# Antibody Fv against a YbhB/YbcL family protein from Pseudomonadota

## The target and its site

The target was a YbhB/YbcL family Raf kinase inhibitor-like protein from Pseudomonadota, possibly a single domain of a larger protein. The binder was an antibody Fv, numbered sequentially along each chain. Everything said here about structure and binding was computed, not observed in an experiment.

Target sequence: MTPQVFADSPPVKKVYDTIVLHSASLSQNATIDNKQVYKGFGCEGENLSPQISWEGIPAEAKSLALTYYDPDAPSGSGWWHWTVFNIPTSVAEIPEGVSGTDAMPKGAIEGRTDFGESKFGGSCPPVGDKPHRYFLTLHALDVEKLDLDAHAPGAMVGYFINAHSLGQAQIMAVYGR

Starting design, VH and VL: VH: QVQLVQSGAEVKKPGSSVKVSCKASGGTDKYLTISWVRQAPGQGLEWMGWIIIRYSFKNYAQKFQGRVIITADESSNTAYMELNSLKSEDTAVYYCAKMIEYYSLFDDDLSDDDIDIWGQGTMVTVSS VL: DIVLTQTPLSLPVSLGDQASISCRSSQSVDSYYGMSTLHWYLQKPGQSPKLLIYKISERFSGVPDRFSGSGSGTDFTLKISRVEAEDLGVYFCSQVDHPNIATFGAGTKLELK

The site combined several surfaces. A helix offered Ala155, Met156, Tyr159 and Phe160. The loop before it carried two acids, Asp147 and Asp149, followed by His151, Ala152 and Pro153. Further loops supplied Phe41, Pro74, Ser75, Arg112, Asp114 and Phe115, with Trp79 on a neighboring strand. In the starting model, VH covered the helix and the acidic loop, while CDR-H3 and VL shared the area around Trp79. This design was the first reference.

## CDR-H2 and the helix

The first mutant carried VH Y55R. Tyr55 hydrogen-bonded to the backbone of target Asp147 and lay against Leu148, Met156 and Phe160. The Y55R variant was predicted to engage the target far less strongly than the reference did, which therefore stayed in place. No reliable placement emerged for Arg55. The likely reason is the loss of an aromatic ring from a largely nonpolar patch.

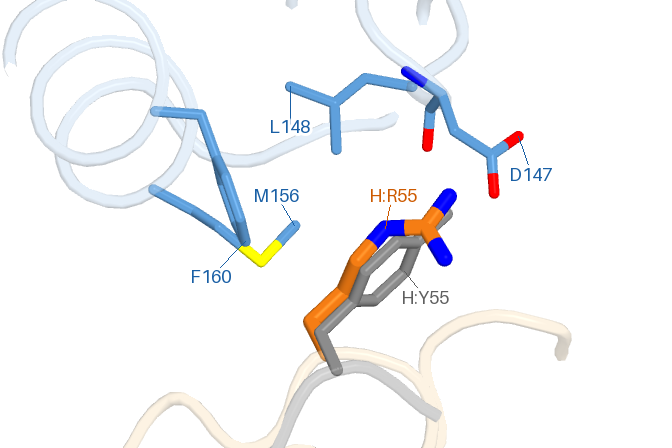
Close-up of VH Y55R laid onto the earlier design's pose, with the old side chain in gray, the new one in orange and target residues Asp147, Leu148, Met156 and Phe160 in blue. In every panel, a dashed line is a polar contact in that particular model; a bond that most other predictions lack is treated as absent in the text.

The next mutant tested VH Y55L at the same position, with the same Tyr55 contacts at stake. Should the binder carry Y55L, its predicted affinity for the target would fall sharply; the reference was unchanged. Leu55 could not be placed with confidence either. Leucine is nonpolar but has neither a ring nor a hydroxyl, so greasiness alone was probably not enough here.

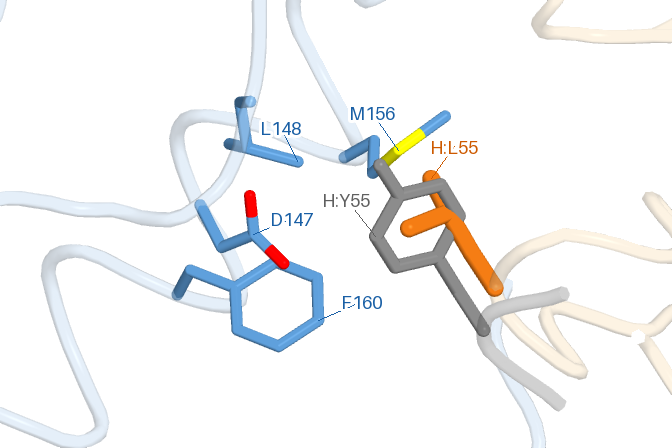
Close-up of VH Y55L with target residues Asp147, Leu148, Met156 and Phe160.

A four-part mutant followed: VH I52T/F57W/Y102H with VL Y33F. Ile52 only grazed target Pro153 and Met156, whereas Phe57 sat against Val5, Ala155, Met156 and Tyr159. Tyr102 met Trp79, and VL Tyr33 lay among Phe41, Trp79, Phe115 and Cys124. In this variant, predicted recognition of the target was poorer than in the reference, and none of the replacements was kept. Trp57 lost Val5, but Thr52 touched Met156, and His102 and Phe33 kept their predecessors' neighbors. The contacts do not explain the decline, and it cannot be assigned to any one replacement.

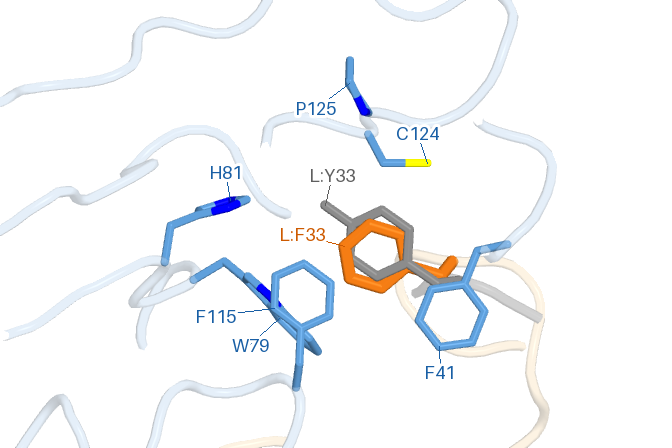
Close-up of VL Y33F with target residues Phe41, Trp79, His81, Phe115, Cys124 and Pro125.

## CDR-H1 and CDR-H3 over the target loops

VH Y31R changed a CDR-H1 residue with many partners. Tyr31 hydrogen-bonded to both the backbone and the side chain of target Asp149, and also touched His151, Ala152, Pro153 and Met156. Variant Y31R behaved in the predictions as a severely compromised binder, and the reference stood. The model gave no dependable position for Arg31. Opposite charge near Asp149 might have been expected to help; perhaps a long charged chain suited the nonpolar neighbors poorly.

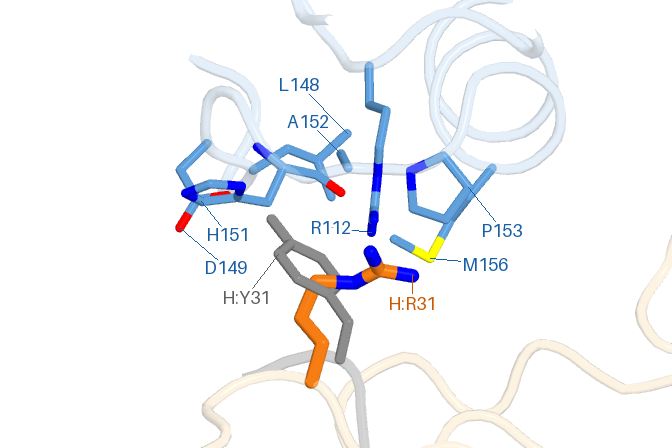
Close-up of VH Y31R laid onto the earlier design's pose, with target residues Arg112, Leu148, Asp149, His151, Ala152, Pro153 and Met156.

In CDR-H3, the VH Y102K replacement removed a tyrosine whose one listed partner was target Trp79. Taken on its own, Y102K appeared to disfavor binding, by prediction, and was not carried forward. Lys102 still touched Trp79 and gained a salt bridge with Asp114 and a hydrogen bond to the backbone of Gly78. Meanwhile, VH Phe57 lost Ala155, VH Tyr103 lost its hydrogen bond to Arg112, and VL His98 lost its hydrogen bond to Asp114. The new charge pair probably did not pay for those losses.

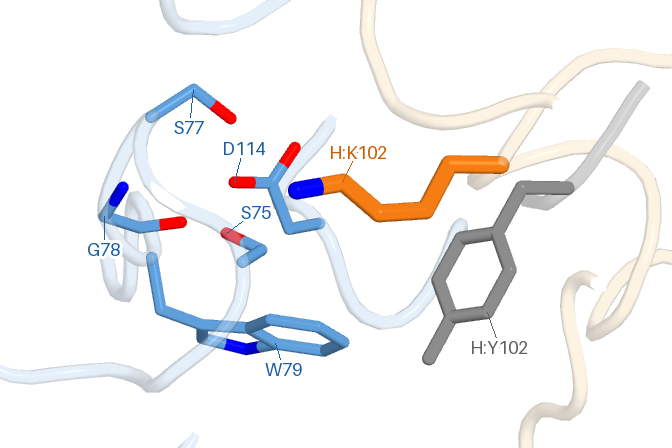
Close-up of VH Y102K with target residues Ser75, Ser77, Gly78, Trp79 and Asp114.

VH Y31P came next, replacing the same Tyr31, with its hydrogen bonds to Asp149 and its broad contact with the loop and Met156. Computed affinity class for Y31P: essentially unaltered. The reference was retained. Pro31 touched only His151, but the modelled pose shifted. VH Arg54 exchanged its salt bridge with Asp147 for one with Asp149, VH Tyr55 now hydrogen-bonded to Asp149 instead of the Asp147 backbone, and VH Ile52 met Pro153. This rearrangement may have compensated for the lost tyrosine.

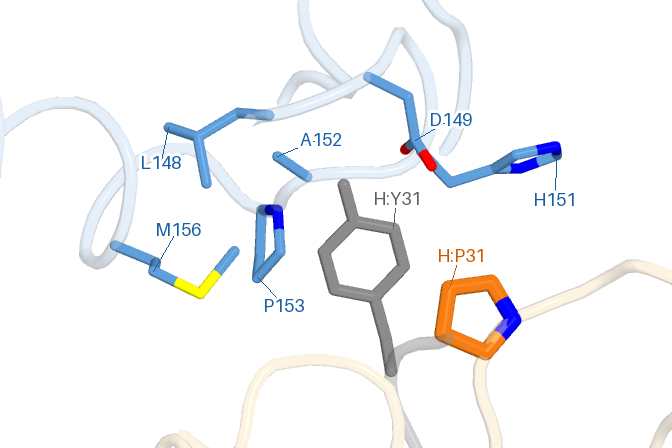
Close-up of VH Y31P with target residues Leu148, Asp149, His151, Ala152, Pro153 and Met156.

## CDR-L1, CDR-L3 and the aromatic pocket

Another four-part mutant combined VH D107E with VL Y32R/G34F/D97Q. VL Tyr32 had hydrogen bonds to target Asp70 and His132 and contacts with Ala73, Pro74, Trp79, Pro126 and His132; the other three residues had no lasting target contact. The combined variant was predicted to engage the target more strongly than the reference did, and all four replacements entered the new reference. Arg32 kept only Pro126, while VH Tyr103 gained Asp114 and lost its hydrogen bond to Arg112. These contacts do not account for the gain, and no single replacement can be credited.

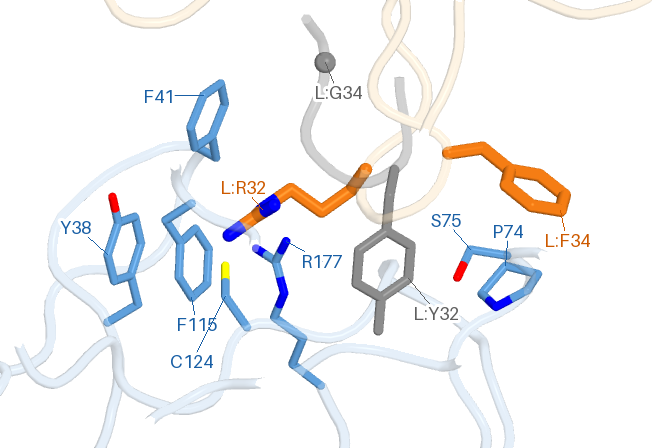
Close-up of VL Y32R/G34F with target residues Tyr38, Phe41, Pro74, Ser75, Phe115, Cys124 and Arg177.

VH F57Q altered the CDR-H2 aromatic that, in this reference, lay against Ala155, Met156 and Tyr159 of the helix. Should the binder carry F57Q, its affinity would be expected to fall steeply, so Phe57 was kept. Gln57 had no trustworthy placement. Polar glutamine is probably a poor substitute for an aromatic ring on this mostly nonpolar surface.

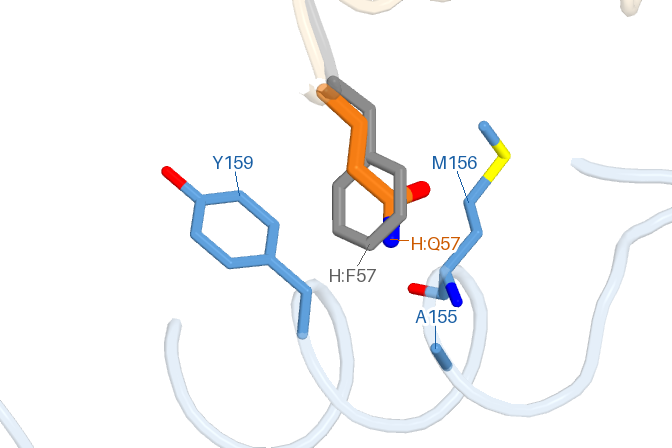
Close-up of VH F57Q with target residues Ala155, Met156 and Tyr159.

The VH F106Y mutant added a hydroxyl to a CDR-H3 ring resting on target Phe41 and Phe115. In the F106Y variant, modelled recognition of the target was poorer than in the reference, which remained as it was. Tyr106 kept Phe41 but not Phe115. VH Tyr103 swapped its Asp114 contact for a hydrogen bond to Arg112, and VH Asn59 reached Val5. The added polarity was probably unwelcome between two phenylalanines.

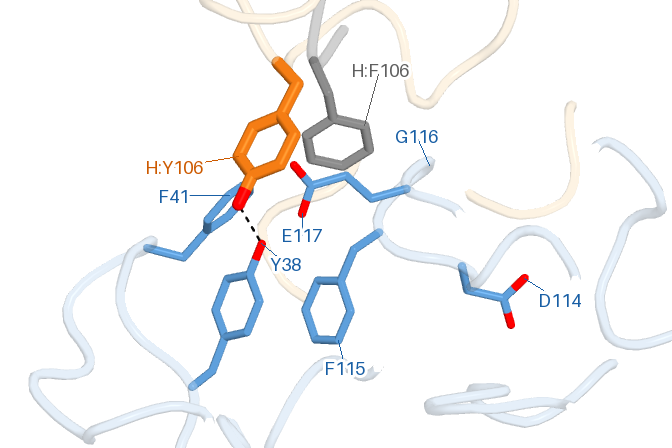
Close-up of VH F106Y with target residues Tyr38, Phe41, Asp114, Phe115, Gly116 and Glu117.

VH Y103K replaced the tyrosine that touched target Arg112, Asp114 and Gly116. Variant Y103K behaved as a compromised binder in the predictions, and Tyr103 stayed in the reference. Lys103 retained only Arg112, a residue of the same charge. Repulsion between the two is a likely contributor.

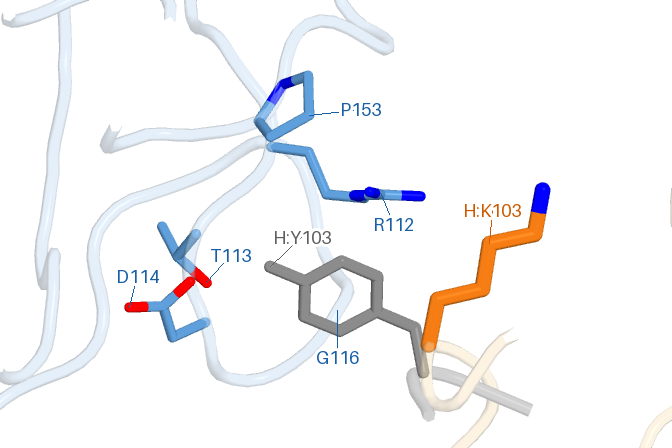
Close-up of VH Y103K with target residues Arg112, Thr113, Asp114, Gly116 and Pro153.

The following mutant joined VH Y31M to VL Y33I/M35D/H98N. Tyr31 had its usual contacts around Asp149. VL Tyr33 now touched Pro74 and Pro126, Met35 came only marginally near Phe41, and His98 contacted Ser75, Trp79 and Asp114, with a hydrogen bond to Asp114. Taken together, these replacements appeared to disfavor binding strongly, by prediction, and none was adopted. No new side chain could be placed reliably. M35D brought a charge toward Phe41, a plausible problem, but the harm cannot be divided among the four.

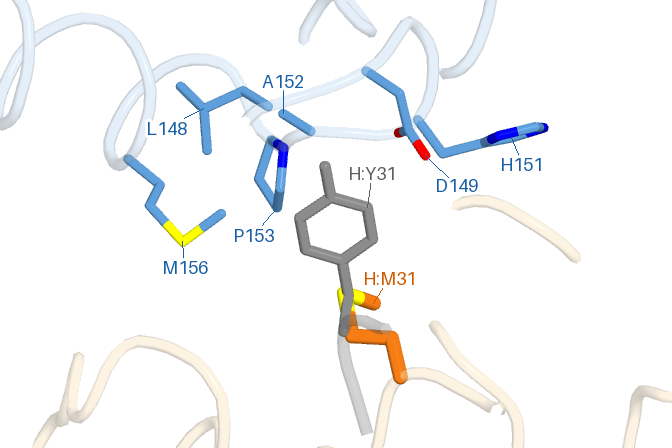
Close-up of VH Y31M laid onto the earlier design's pose, with target residues Leu148, Asp149, His151, Ala152, Pro153 and Met156.

## CDR-L1 prolines, the acidic loop and the CDR-H2 edge

VL Y33K was then tried alone, at the tyrosine touching target Pro74 and Pro126. Predicted affinity class for Y33K: improved. Lys33 joined the reference. It touched the same two prolines, and VL Arg32 gained a hydrogen bond to the backbone of Phe41. That extra bond may have helped, though the contacts of Lys33 itself show no clear advantage.

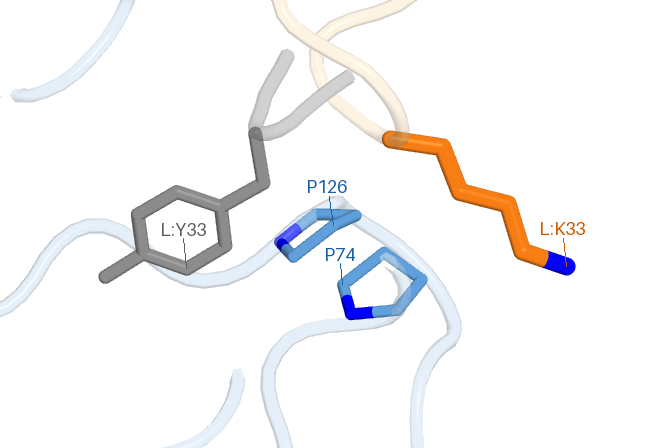
Close-up of VL Y33K, the old binder laid onto the new pose, with target residues Pro74 and Pro126.

VH Y31K returned to the tyrosine bonded to Asp149 and bordered by His151, Ala152, Pro153 and Met156. The Y31K variant was predicted to engage the target far less strongly than the reference did, and it was set aside. Lys31 found no convincing position. As with arginine, a long charged chain may have fitted the nonpolar part of this surface badly, despite the nearby acid.

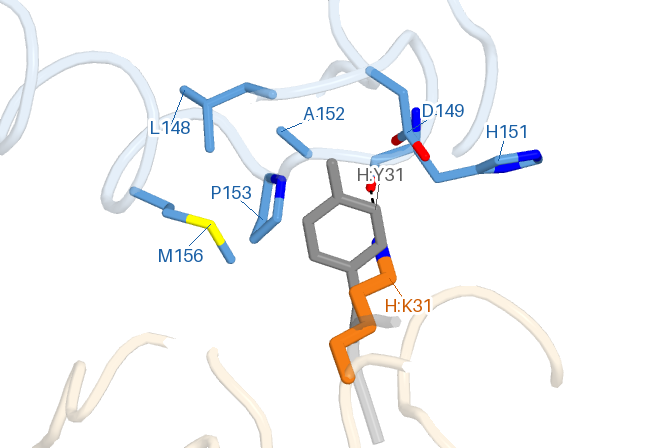
Close-up of VH Y31K with target residues Leu148, Asp149, His151, Ala152, Pro153 and Met156.

VH Y55F removed only the hydroxyl of Tyr55, which bonded to the Asp147 backbone while the ring met Leu148, Met156 and Phe160. Should the binder carry Y55F, its predicted affinity for the target would fall, so Tyr55 was retained. Phe55 kept all three nonpolar neighbors but lost the hydrogen bond, a probable part of the cost. Elsewhere, VH Phe106 lost Trp79 and VH Glu107 lost a salt bridge with Arg112, while Tyr103 gained a hydrogen bond to Arg112.

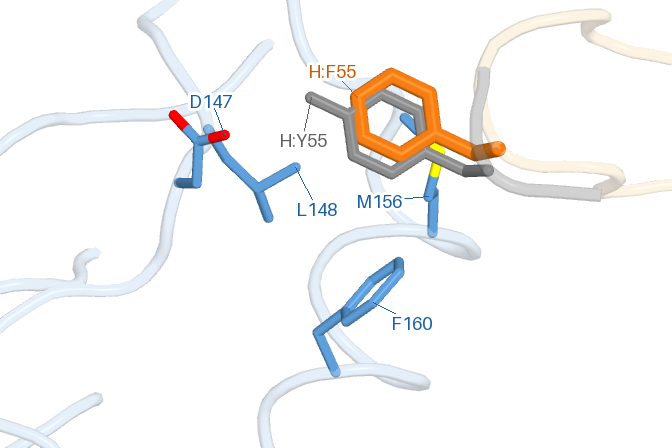
Close-up of VH Y55F with target residues Asp147, Leu148, Met156 and Phe160.

VH I52D affected a residue with only slight contact to target Pro153 and Met156. In the I52D variant, predicted recognition of the target was much poorer than in the reference, which was left alone. Asp52 had no dependable placement. A negative charge facing a nonpolar pair is the likely fault.

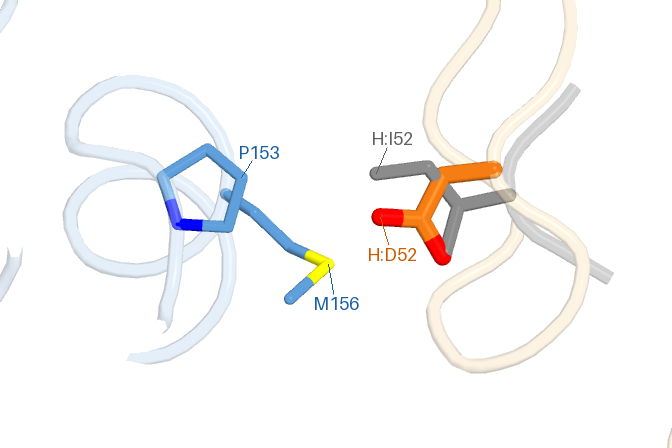
Close-up of VH I52D laid onto the earlier design's pose, with target residues Pro153 and Met156.

VL K33S shortened the lysine that touched Pro74 and Pro126. Variant K33S behaved as a binder roughly equivalent to the reference in the predictions, and Lys33 was kept. Ser33 made no lasting contact. VL Arg32 lost Phe41, including the backbone hydrogen bond, but also moved away from like-charged Arg177, and VL Phe34 gained Phe41. These changes may have offset one another.

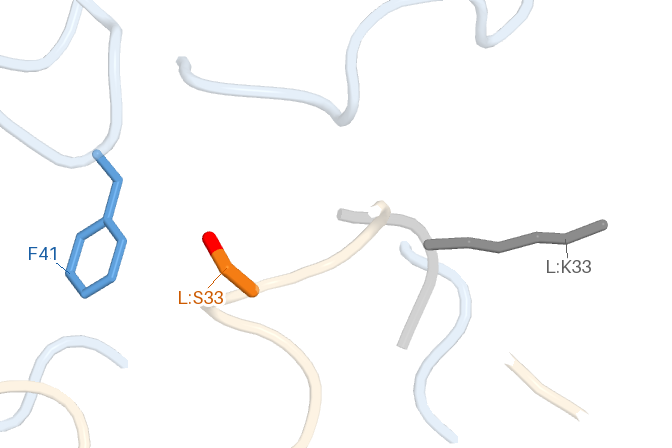
Close-up of VL K33S, the old binder laid onto the new pose, with target residue Phe41.

VH N59M changed a CDR-H2 residue that merely brushed target Gln4. Taken on its own, N59M appeared to favor binding, by prediction, and it was carried forward. Met59 settled against Phe6, even as VL Arg32 lost its hydrogen bond to the Phe41 backbone and VL Lys33 lost Pro74. A nonpolar side chain meeting Phe6 is the probable benefit.

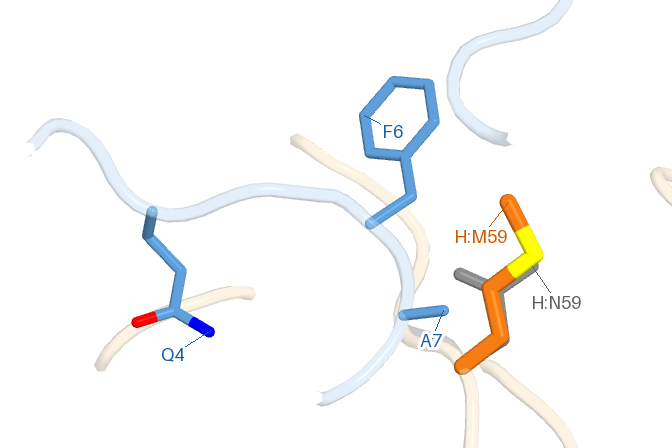
Close-up of VH N59M with target residues Gln4, Phe6 and Ala7.

## The final design

The last reference was the overall best, predicted to bind far better than the starting design. It carried VH N59M/D107E and VL Y32R/Y33K/G34F/D97Q.

Final design, VH and VL: VH: QVQLVQSGAEVKKPGSSVKVSCKASGGTDKYLTISWVRQAPGQGLEWMGWIIIRYSFKMYAQKFQGRVIITADESSNTAYMELNSLKSEDTAVYYCAKMIEYYSLFEDDLSDDDIDIWGQGTMVTVSS VL: DIVLTQTPLSLPVSLGDQASISCRSSQSVDSRKFMSTLHWYLQKPGQSPKLLIYKISERFSGVPDRFSGSGSGTDFTLKISRVEAEDLGVYFCSQVQHPNIATFGAGTKLELK

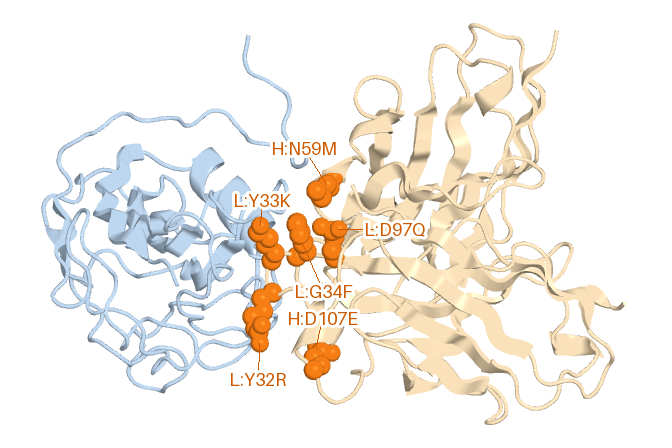
The whole final complex, with the target in pale blue, the binder in pale orange and the side chains that differ from the start shown as orange spheres.

## What this target wants from a binder

The predictions favor a VH anchored on the helix and the acidic loop. Position 55 wants tyrosine: its ring suits Leu148, Met156 and Phe160, and its hydroxyl reaches the Asp147 backbone. Position 57 favors an aromatic side chain over glutamine; tryptophan was tried only in a mixture. Position 52 should not carry an acid, and position 59 gains from methionine near Phe6.

At position 31, tyrosine makes the richest contacts, but proline was predicted to do about as well through a shifted pose. Arginine and lysine are best avoided there. VH Lys30 and Arg54 form salt bridges with Asp147 in the final model, though neither was varied.

In CDR-H3, the predictions favor tyrosine over lysine at 102 and 103, and phenylalanine over tyrosine at 106. Placing a positive charge near Arg112 looks unwise. Glu107 pairs with Arg112 in the final model, but its own contribution was never isolated.

On VL, position 33 is permissive: lysine improved on tyrosine, and serine roughly matched lysine. Arg32, Phe34 and Gln97 belong to a favorable combination whose separate effects remain unknown. His98 contacts Ser75, Trp79 and Asp114 and is a sensible residue to keep, although its replacement was tested only alongside others.